Researcher: The target is a MoaD/ThiS family protein from Actinomycetota.

Target sequence: MARVSVKLPVGMTTADGRREVECDAATVGEALEQAVVVEPRLKPRIFRDDGRMWAGVFLNGRNINAREGLATVLEDGDTMKVVPPISGG

Starting minibinder: SPEIRRKAEDYVEEAKQLIEMNGGEIVYIIIRHLLAGYLEELANEPNPAPEIFRLLREVRRVKSPEELEKYLKKYENDKYVKLFLEGMQ

Predicted complex (target, then binder):
Amino acid sequence: MARVSVKLPVGMTTADGRREVECDAATVGEALEQAVVVEPRLKPRIFRDDGRMWAGVFLNGRNINAREGLATVLEDGDTMKVVPPISGG
Amino acid sequence: SPEIRRKAEDYVEEAKQLIEMNGGEIVYIIIRHLLAGYLEELANEPNPAPEIFRLLREVRRVKSPEELEKYLKKYENDKYVKLFLEGMQ
């Protein structure tokens, strides 16, 4: 388990005005699932109805596609960014 | 304003991430989209400067890379557009 920050897409803030959510997770995929629990509006921005991810995800400024994707292991203090596709959905 | 600068920086970050995800062929679409989103967020603040509505209206009319270049050159010294452009460098 690592404590990480998941930065929200531009134009989205939490109810208390934050632009990120804190998660405790072992992998990128787990962090995204927890971020969706905290901020449900993220779910359609990250996942299609069939469960496929269509958003980009950056870990410490680097696309997770260059690593192990959703299985990428997290460390304490890691910062993730969710980047929805331009088509809006 | 430090708040407006932060908003510009967030939109620029997401623009750069989208450009990385999508390659260079659609760069003008990405820049137009994120610049418009940034201006729209400013327009939705309480008591927005009237010029923001003109900037937003005009960027929404951009339909080509050439029109985007003309828009950016026209407004390169504008207070709000300049913050976005500085982040893109």

Every structure and every effect on binding here comes from computational prediction, not measurement.

The first step swaps L34→Y in the binder's second helix. What happens?

Modeller: It is predicted to impair binding relative to the template, meaning the best design so far. L34 only grazes target V10, whereas tyrosine rests against it, and binder E14 gains packing with target P9 and K81. However, binder Q17 loses its hydrogen bond to K81. That loss may outweigh the added packing, and the starting design remains the template.

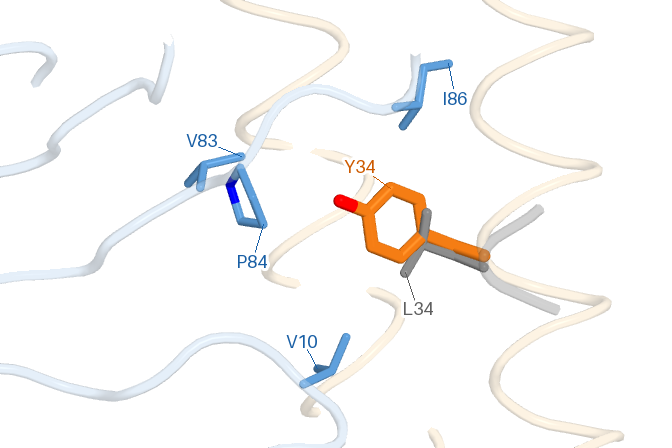
L34→Y near target V10, V83, P84 and I86, with the old side chain gray, the new one orange and target residues blue. Dashes in these pictures mark polar contacts in a single prediction; the description keeps to bonds found in a majority of the models.

Researcher: What about D10→F/Q17→W/L18→W, all in the first helix?

Modeller: The modelled interaction gets much weaker. In the template, D10 forms salt bridges with target K7 and R19, Q17 lies against target F58 and V83, and L18 touches V83 and I86. The variant has no reliable placement, so its contacts are unknown. Lost charge pairing and crowding by large rings are both plausible, but I can't separate the swaps.

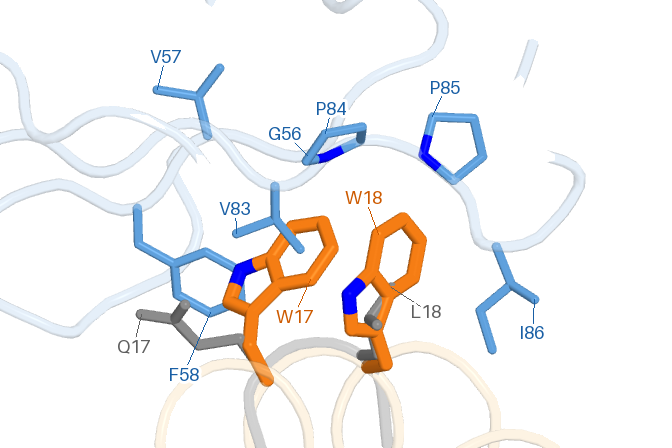
Q17→W/L18→W laid onto the template's pose, near target F58, V83 and I86.

Researcher: And H33→E in the second helix?

Modeller: Predicted affinity is far lower. H33 leans on I86, in the loop near the target's C-terminus, while the glutamate variant finds no dependable position. A histidine ring offers a flat face to a nonpolar side chain, and a carboxylate probably makes a poor replacement because it prefers water.

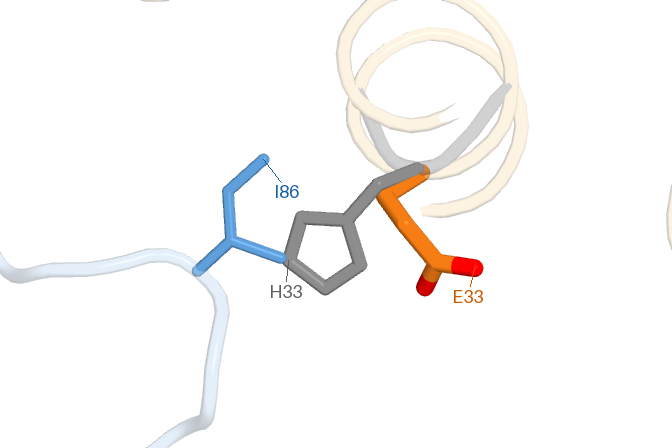
H33→E overlaid on the template's pose, beside target I86.

Researcher: How does D10→N/L18→I/L34→M fare?

Modeller: It is a much poorer predicted binder, with an uncertain binding mode. Asparagine lacks the charge that D10 pairs with target K7 and R19, isoleucine reshapes the side chain facing target V83 and I86, and methionine alters a position at the fringe of target V10. This step alone can't tell us which matters.

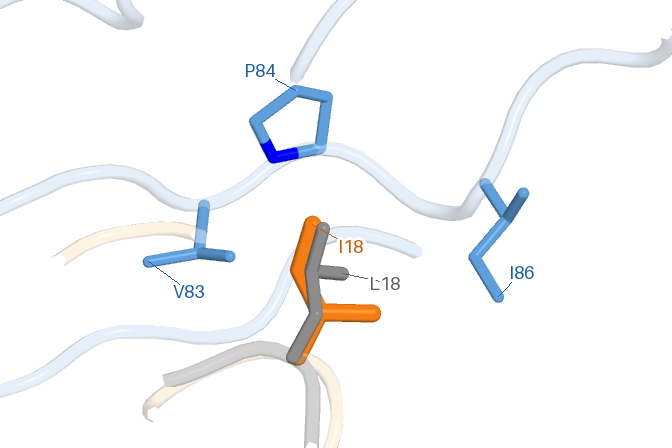
L18→I, with target V83, P84 and I86.

Researcher: Suppose the swaps are Q17→H/L18→F/L34→V.

Modeller: They are predicted to diminish binding sharply, and the complex becomes too uncertain to read. Q17 and L18 share target V83 in the template, so two rigid rings there could be hard to accommodate. Valine at 34 is also less favorable in a helix than leucine. Any of these could contribute.

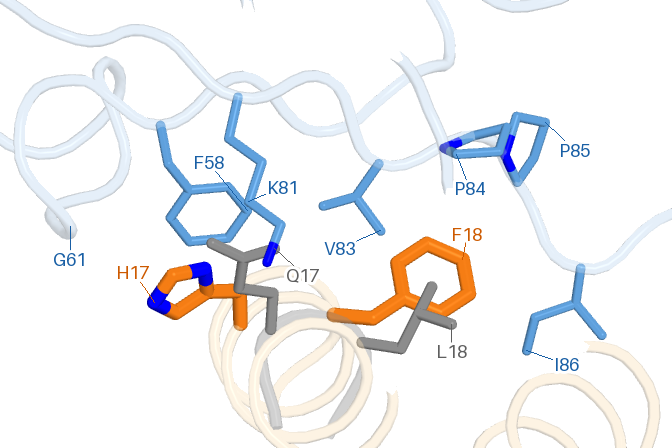
Q17→H/L18→F around target F58, K81, V83 and I86.

Researcher: What does L18→I do by itself?

Modeller: Even alone, it makes the modelled interaction far weaker. Leucine's fit against target V83 and I86 gives way to an unresolved arrangement. Isoleucine is equally large and similarly nonpolar, but branches nearer the backbone, so shape seems to matter here. This swap could account for the earlier combination containing it.

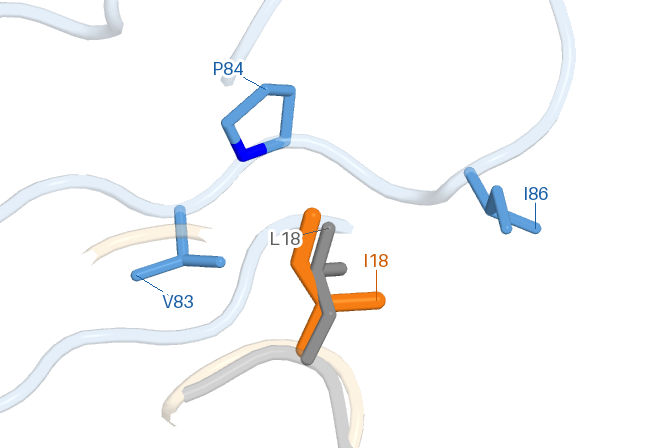
L18→I on its own, near target V83, P84 and I86.

Researcher: Further along the first helix, what about E20→I?

Modeller: That is predicted to impair binding severely. E20 rests on target F58, and one might expect isoleucine to suit an aromatic neighbor, yet the variant has no trustworthy placement. The contacts don't explain this. Perhaps the position is exposed enough to favor a charged, helix-friendly residue.

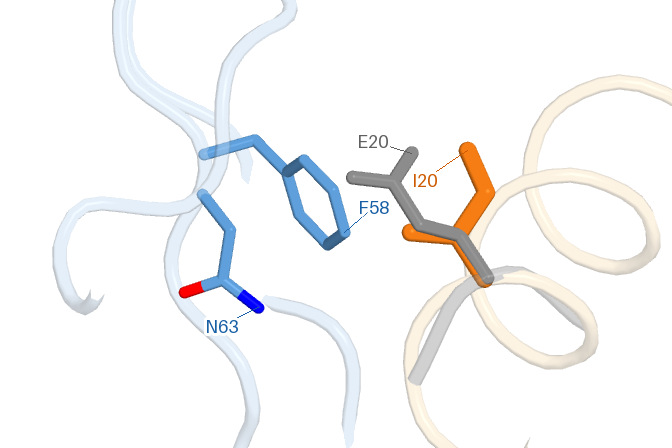
E20→I next to target F58 and N63.

Researcher: And D10→P?

Modeller: Predicted affinity is much lower, with no clear docking arrangement. Proline can't make aspartate's salt bridges with target K7 and R19. It also lacks the backbone NH that a helix uses for hydrogen bonding, so the cause could be a distorted first helix as much as the missing charge.

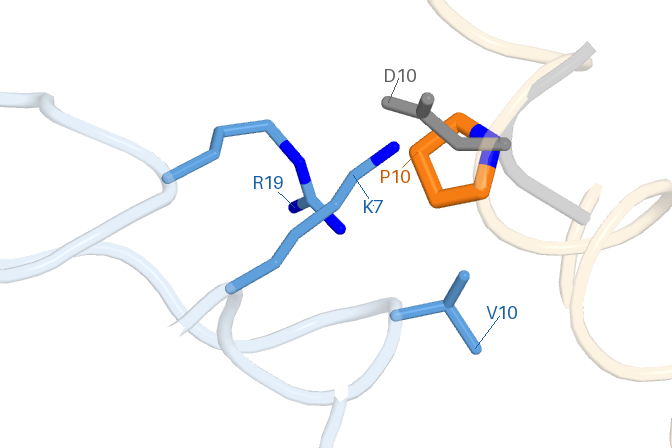
D10→P set onto the template's pose, near target K7, V10 and R19.

Researcher: What happens with M21→A, toward the end of that helix?

Modeller: It is predicted to diminish binding greatly. M21 stretches across G56, F58 and V83 on the target's strands. Glycine has no side chain, which leaves room for a long, flexible partner. The alanine variant can't be positioned with confidence, and a lone methyl group presumably leaves this nonpolar patch uncovered.

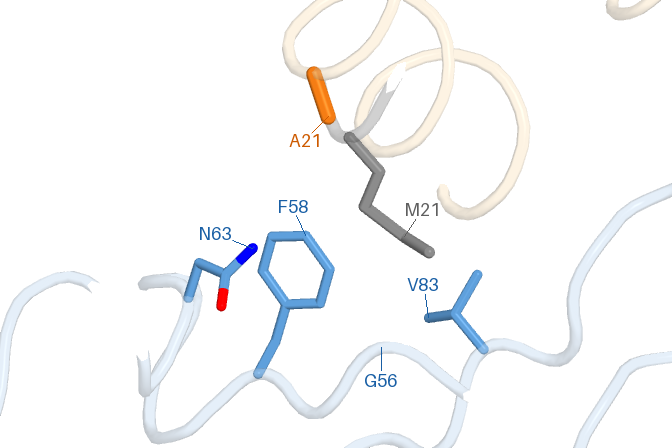
M21→A superimposed on the template's pose, with target G56, F58 and V83.

Researcher: Next is Q17→M/E20→D/E41→R, spanning both helices.

Modeller: The result is a far poorer predicted binder whose contacts can't be assigned. Methionine gives up Q17's hydrogen bond to target K81, aspartate shortens the side chain reaching target F58, and arginine reverses a charge that only brushes target G11. With all of them changed together, methionine at 17 can't be judged individually.

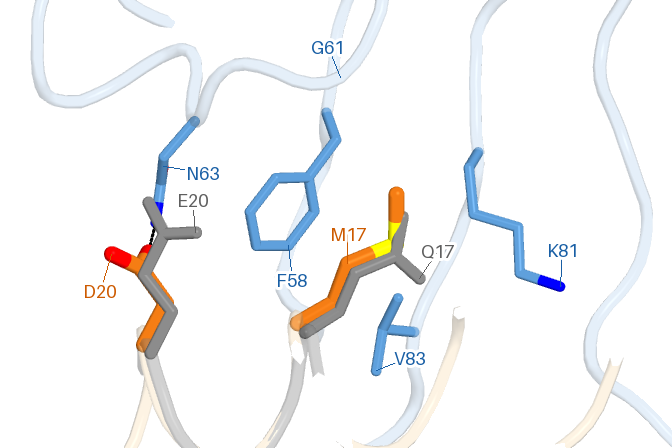
Q17→M/E20→D near target F58, N63, K81 and V83.

Researcher: How about just Q17→N?

Modeller: The modelled interaction gets much weaker, and the binder's location becomes doubtful. Asparagine keeps the amide but is one carbon shorter. It may fall short of target K81 while offering less nonpolar surface to F58 and V83. Keeping the functional group appears insufficient without the reach.

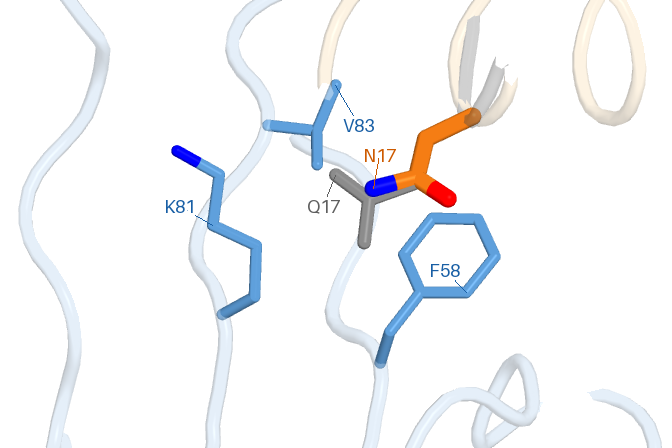
Q17→N facing target F58, K81 and V83.

Researcher: What comes of E14→Q/M21→R/E41→K?

Modeller: Together they are predicted to impair binding heavily, leaving no credible complex. In the first helix, E14 packs against target V10, hydrogen-bonds to its backbone and forms a salt bridge with target K81. Glutamine can't keep that charge pair. Arginine at 21 brings a charge to a nonpolar patch, and lysine reverses the peripheral charge at 41. The individual effects are unknown.

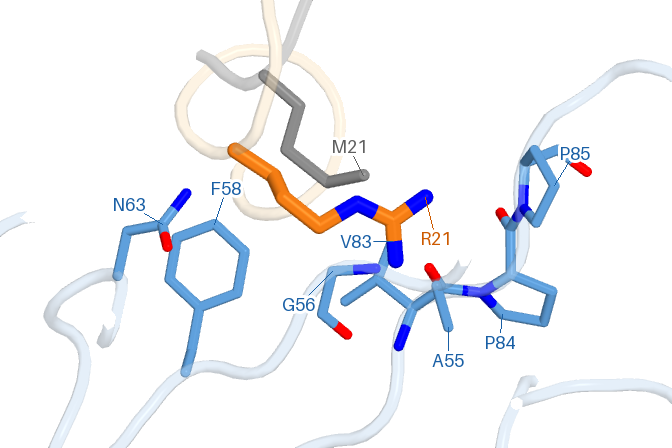
M21→R laid onto the template's pose, near target G56, F58 and V83.

Researcher: And E14→V alone?

Modeller: Predicted affinity is far lower, and the placement is unreliable. Valine might seem a good match for target V10, but its side chain can neither accept a hydrogen bond from the backbone nor pair with target K81. Those polar links probably help hold the helix in register.

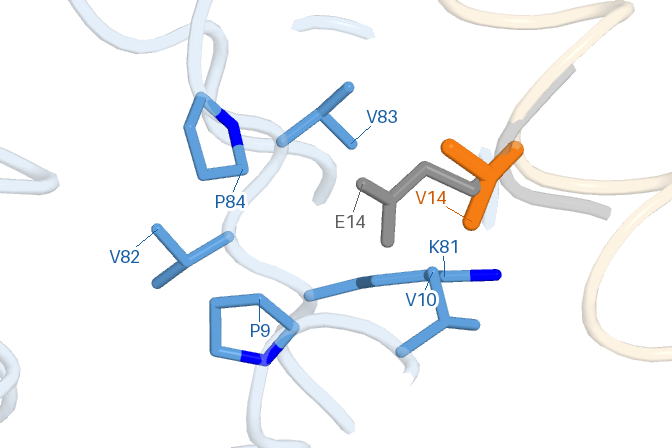
E14→V among target P9, V10, K81 and V83.

Researcher: Back in the second helix, what does L34→W do?

Modeller: It is predicted to diminish binding drastically. Leucine is only just within reach of target V10, and with tryptophan no definite arrangement emerges. Tyrosine could still be placed there, so the broader double ring may exceed the available room.

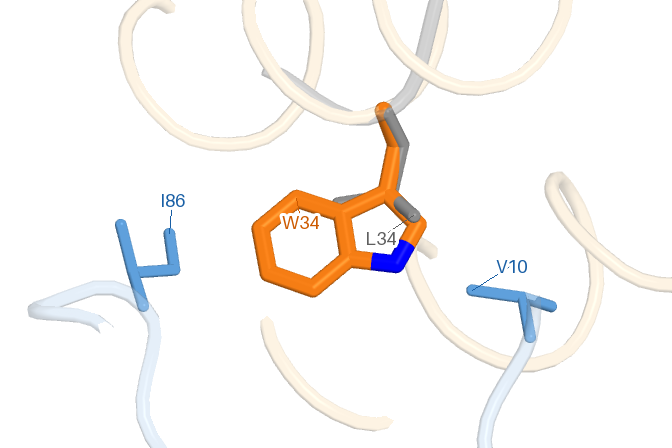
L34→W overlaid on the template's pose, between target V10 and I86.

Researcher: What about E14→Y?

Modeller: That is a much poorer predicted binder too, with no contacts I can trust. Tyrosine can hydrogen-bond, but it is neutral and bulky. As with valine, the likely problem is losing a carboxylate that serves both the backbone of target V10 and the charge of K81.

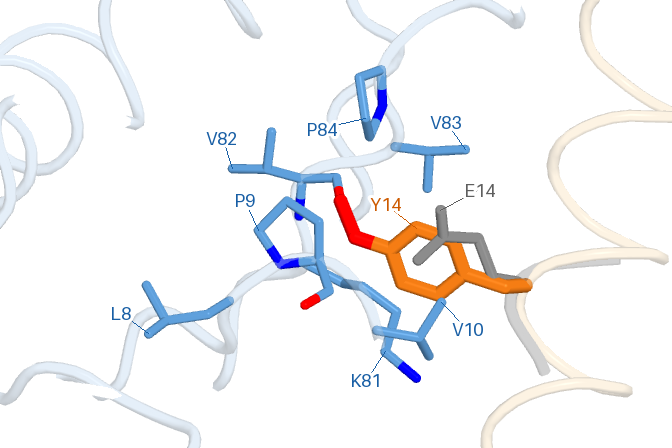
E14→Y near target P9, V10, K81 and V83.

Researcher: And E13→H/E14→D/I30→L?

Modeller: The modelled interaction gets far weaker, and its geometry is unsettled. Histidine removes the negative charge that E13 pairs with target K7. Aspartate keeps the charge at 14 but shortens its reach, and leucine changes the branching where I30, in the second helix, meets target I86. Reach at 14 may matter, though this step doesn't isolate it.

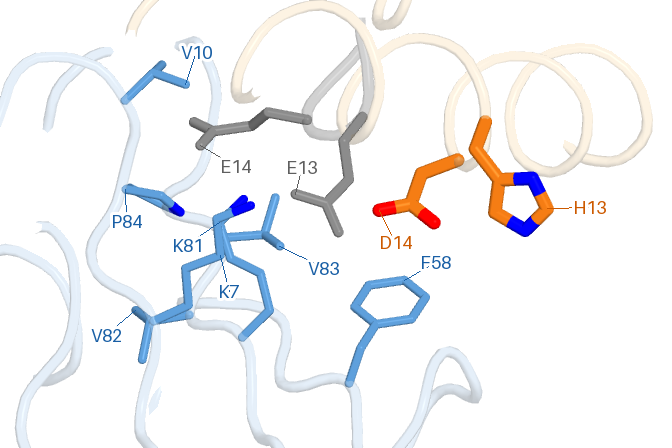
E13→H/E14→D set onto the template's pose, with target K7, V10 and K81.

Researcher: What does Q17→L give?

Modeller: It is predicted to improve binding. Leucine keeps the packing on target F58 and V83 and trades glutamine's hydrogen bond to K81 for packing against that lysine. Binder E14 also gains packing on K81, while E20 loses touch with F58. An aromatic ring, a valine and lysine's carbon chain make a largely nonpolar site, which plausibly suits leucine better than either amide. The hydrogen bond is therefore dispensable, at least with leucine here. This design becomes the template.

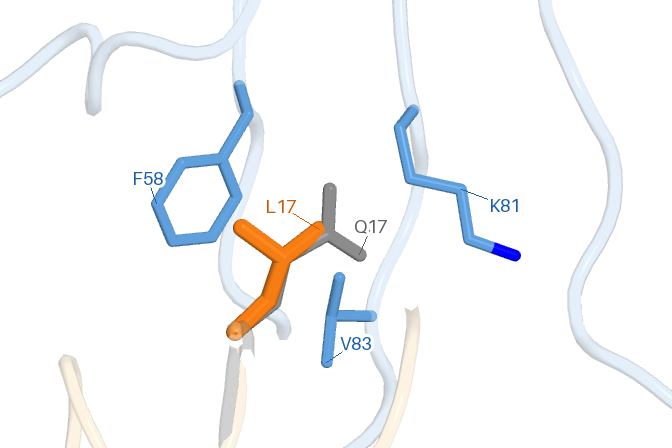
Q17→L with target F58, K81 and V83.

Researcher: On that template, how does I26→R/L34→Y/K70→E fare?

Modeller: It is predicted to boost binding further, and all three swaps are kept. I26, in a binder loop, has no lasting target contact, whereas arginine hydrogen-bonds to the backbone of target G88. Tyrosine at 34 packs against target V10, where leucine only skims V10 and I86. Position 70, in the fourth helix, makes no consistent contact either way. Binder E14 gains packing on target V83, and D10 loses its salt bridge with target K7.

Researcher: Yet L34→Y alone lowered predicted affinity.

Modeller: It did so with Q17 present, whose hydrogen bond was lost. L17 has no such bond to lose, which might change the balance. Alternatively, the other swaps may offset a cost of tyrosine. None of the three is tested alone on this template, so none gets individual credit.

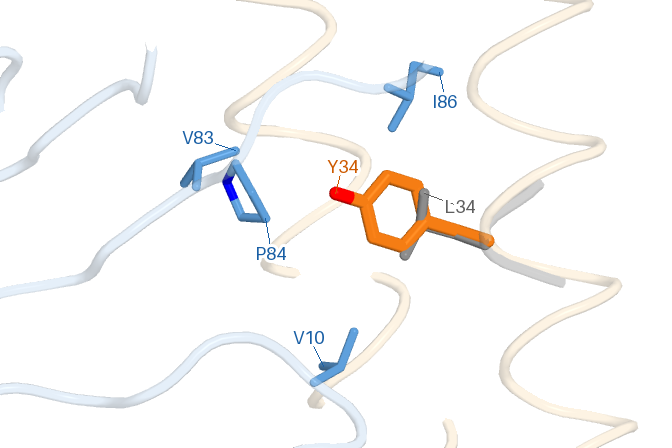
L34→Y near target V10, V83, P84 and I86.

Researcher: Which design is best overall?

Modeller: The one carrying Q17→L/I26→R/L34→Y/K70→E. It is a far better predicted binder than the start, with a confidently modelled interface.

Final sequence: SPEIRRKAEDYVEEAKLLIEMNGGERVYIIIRHYLAGYLEELANEPNPAPEIFRLLREVRRVKSPEELEEYLKKYENDKYVKLFLEGMQ

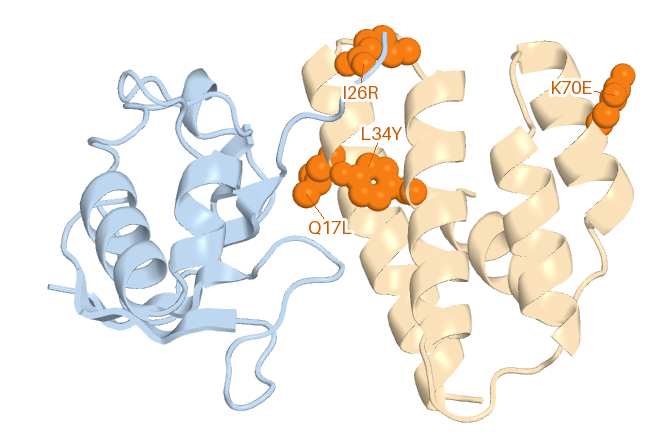
The whole final complex, with the target pale blue, the binder pale orange and side chains that differ from the start as orange spheres.

Researcher: So what does this target want from a binder?

Modeller: The predictions favor well-fitted nonpolar side chains over the target's G56, F58, V83 and I86: leucines at binder positions 17 and 18, a long methionine at 21, and I30 and H33 against I86. They also favor glutamate at 14, linking the backbone of target V10 to K81. Around that center, the best design has E13 paired with target K7, Y11 and Y34 on target V10, and R26 reaching the backbone of target G88, though their separate contributions are unresolved.

The predictions argue against shortening the side chains at 17 or 21, moving the branch at 18, replacing the carboxylate at 14 with valine or tyrosine, and using glutamate at 33 or tryptophan at 34. They also disfavor proline at 10 and isoleucine at 20. Nonpolar character appears to help only where the side chain's shape fits and the polar links at 14 are preserved.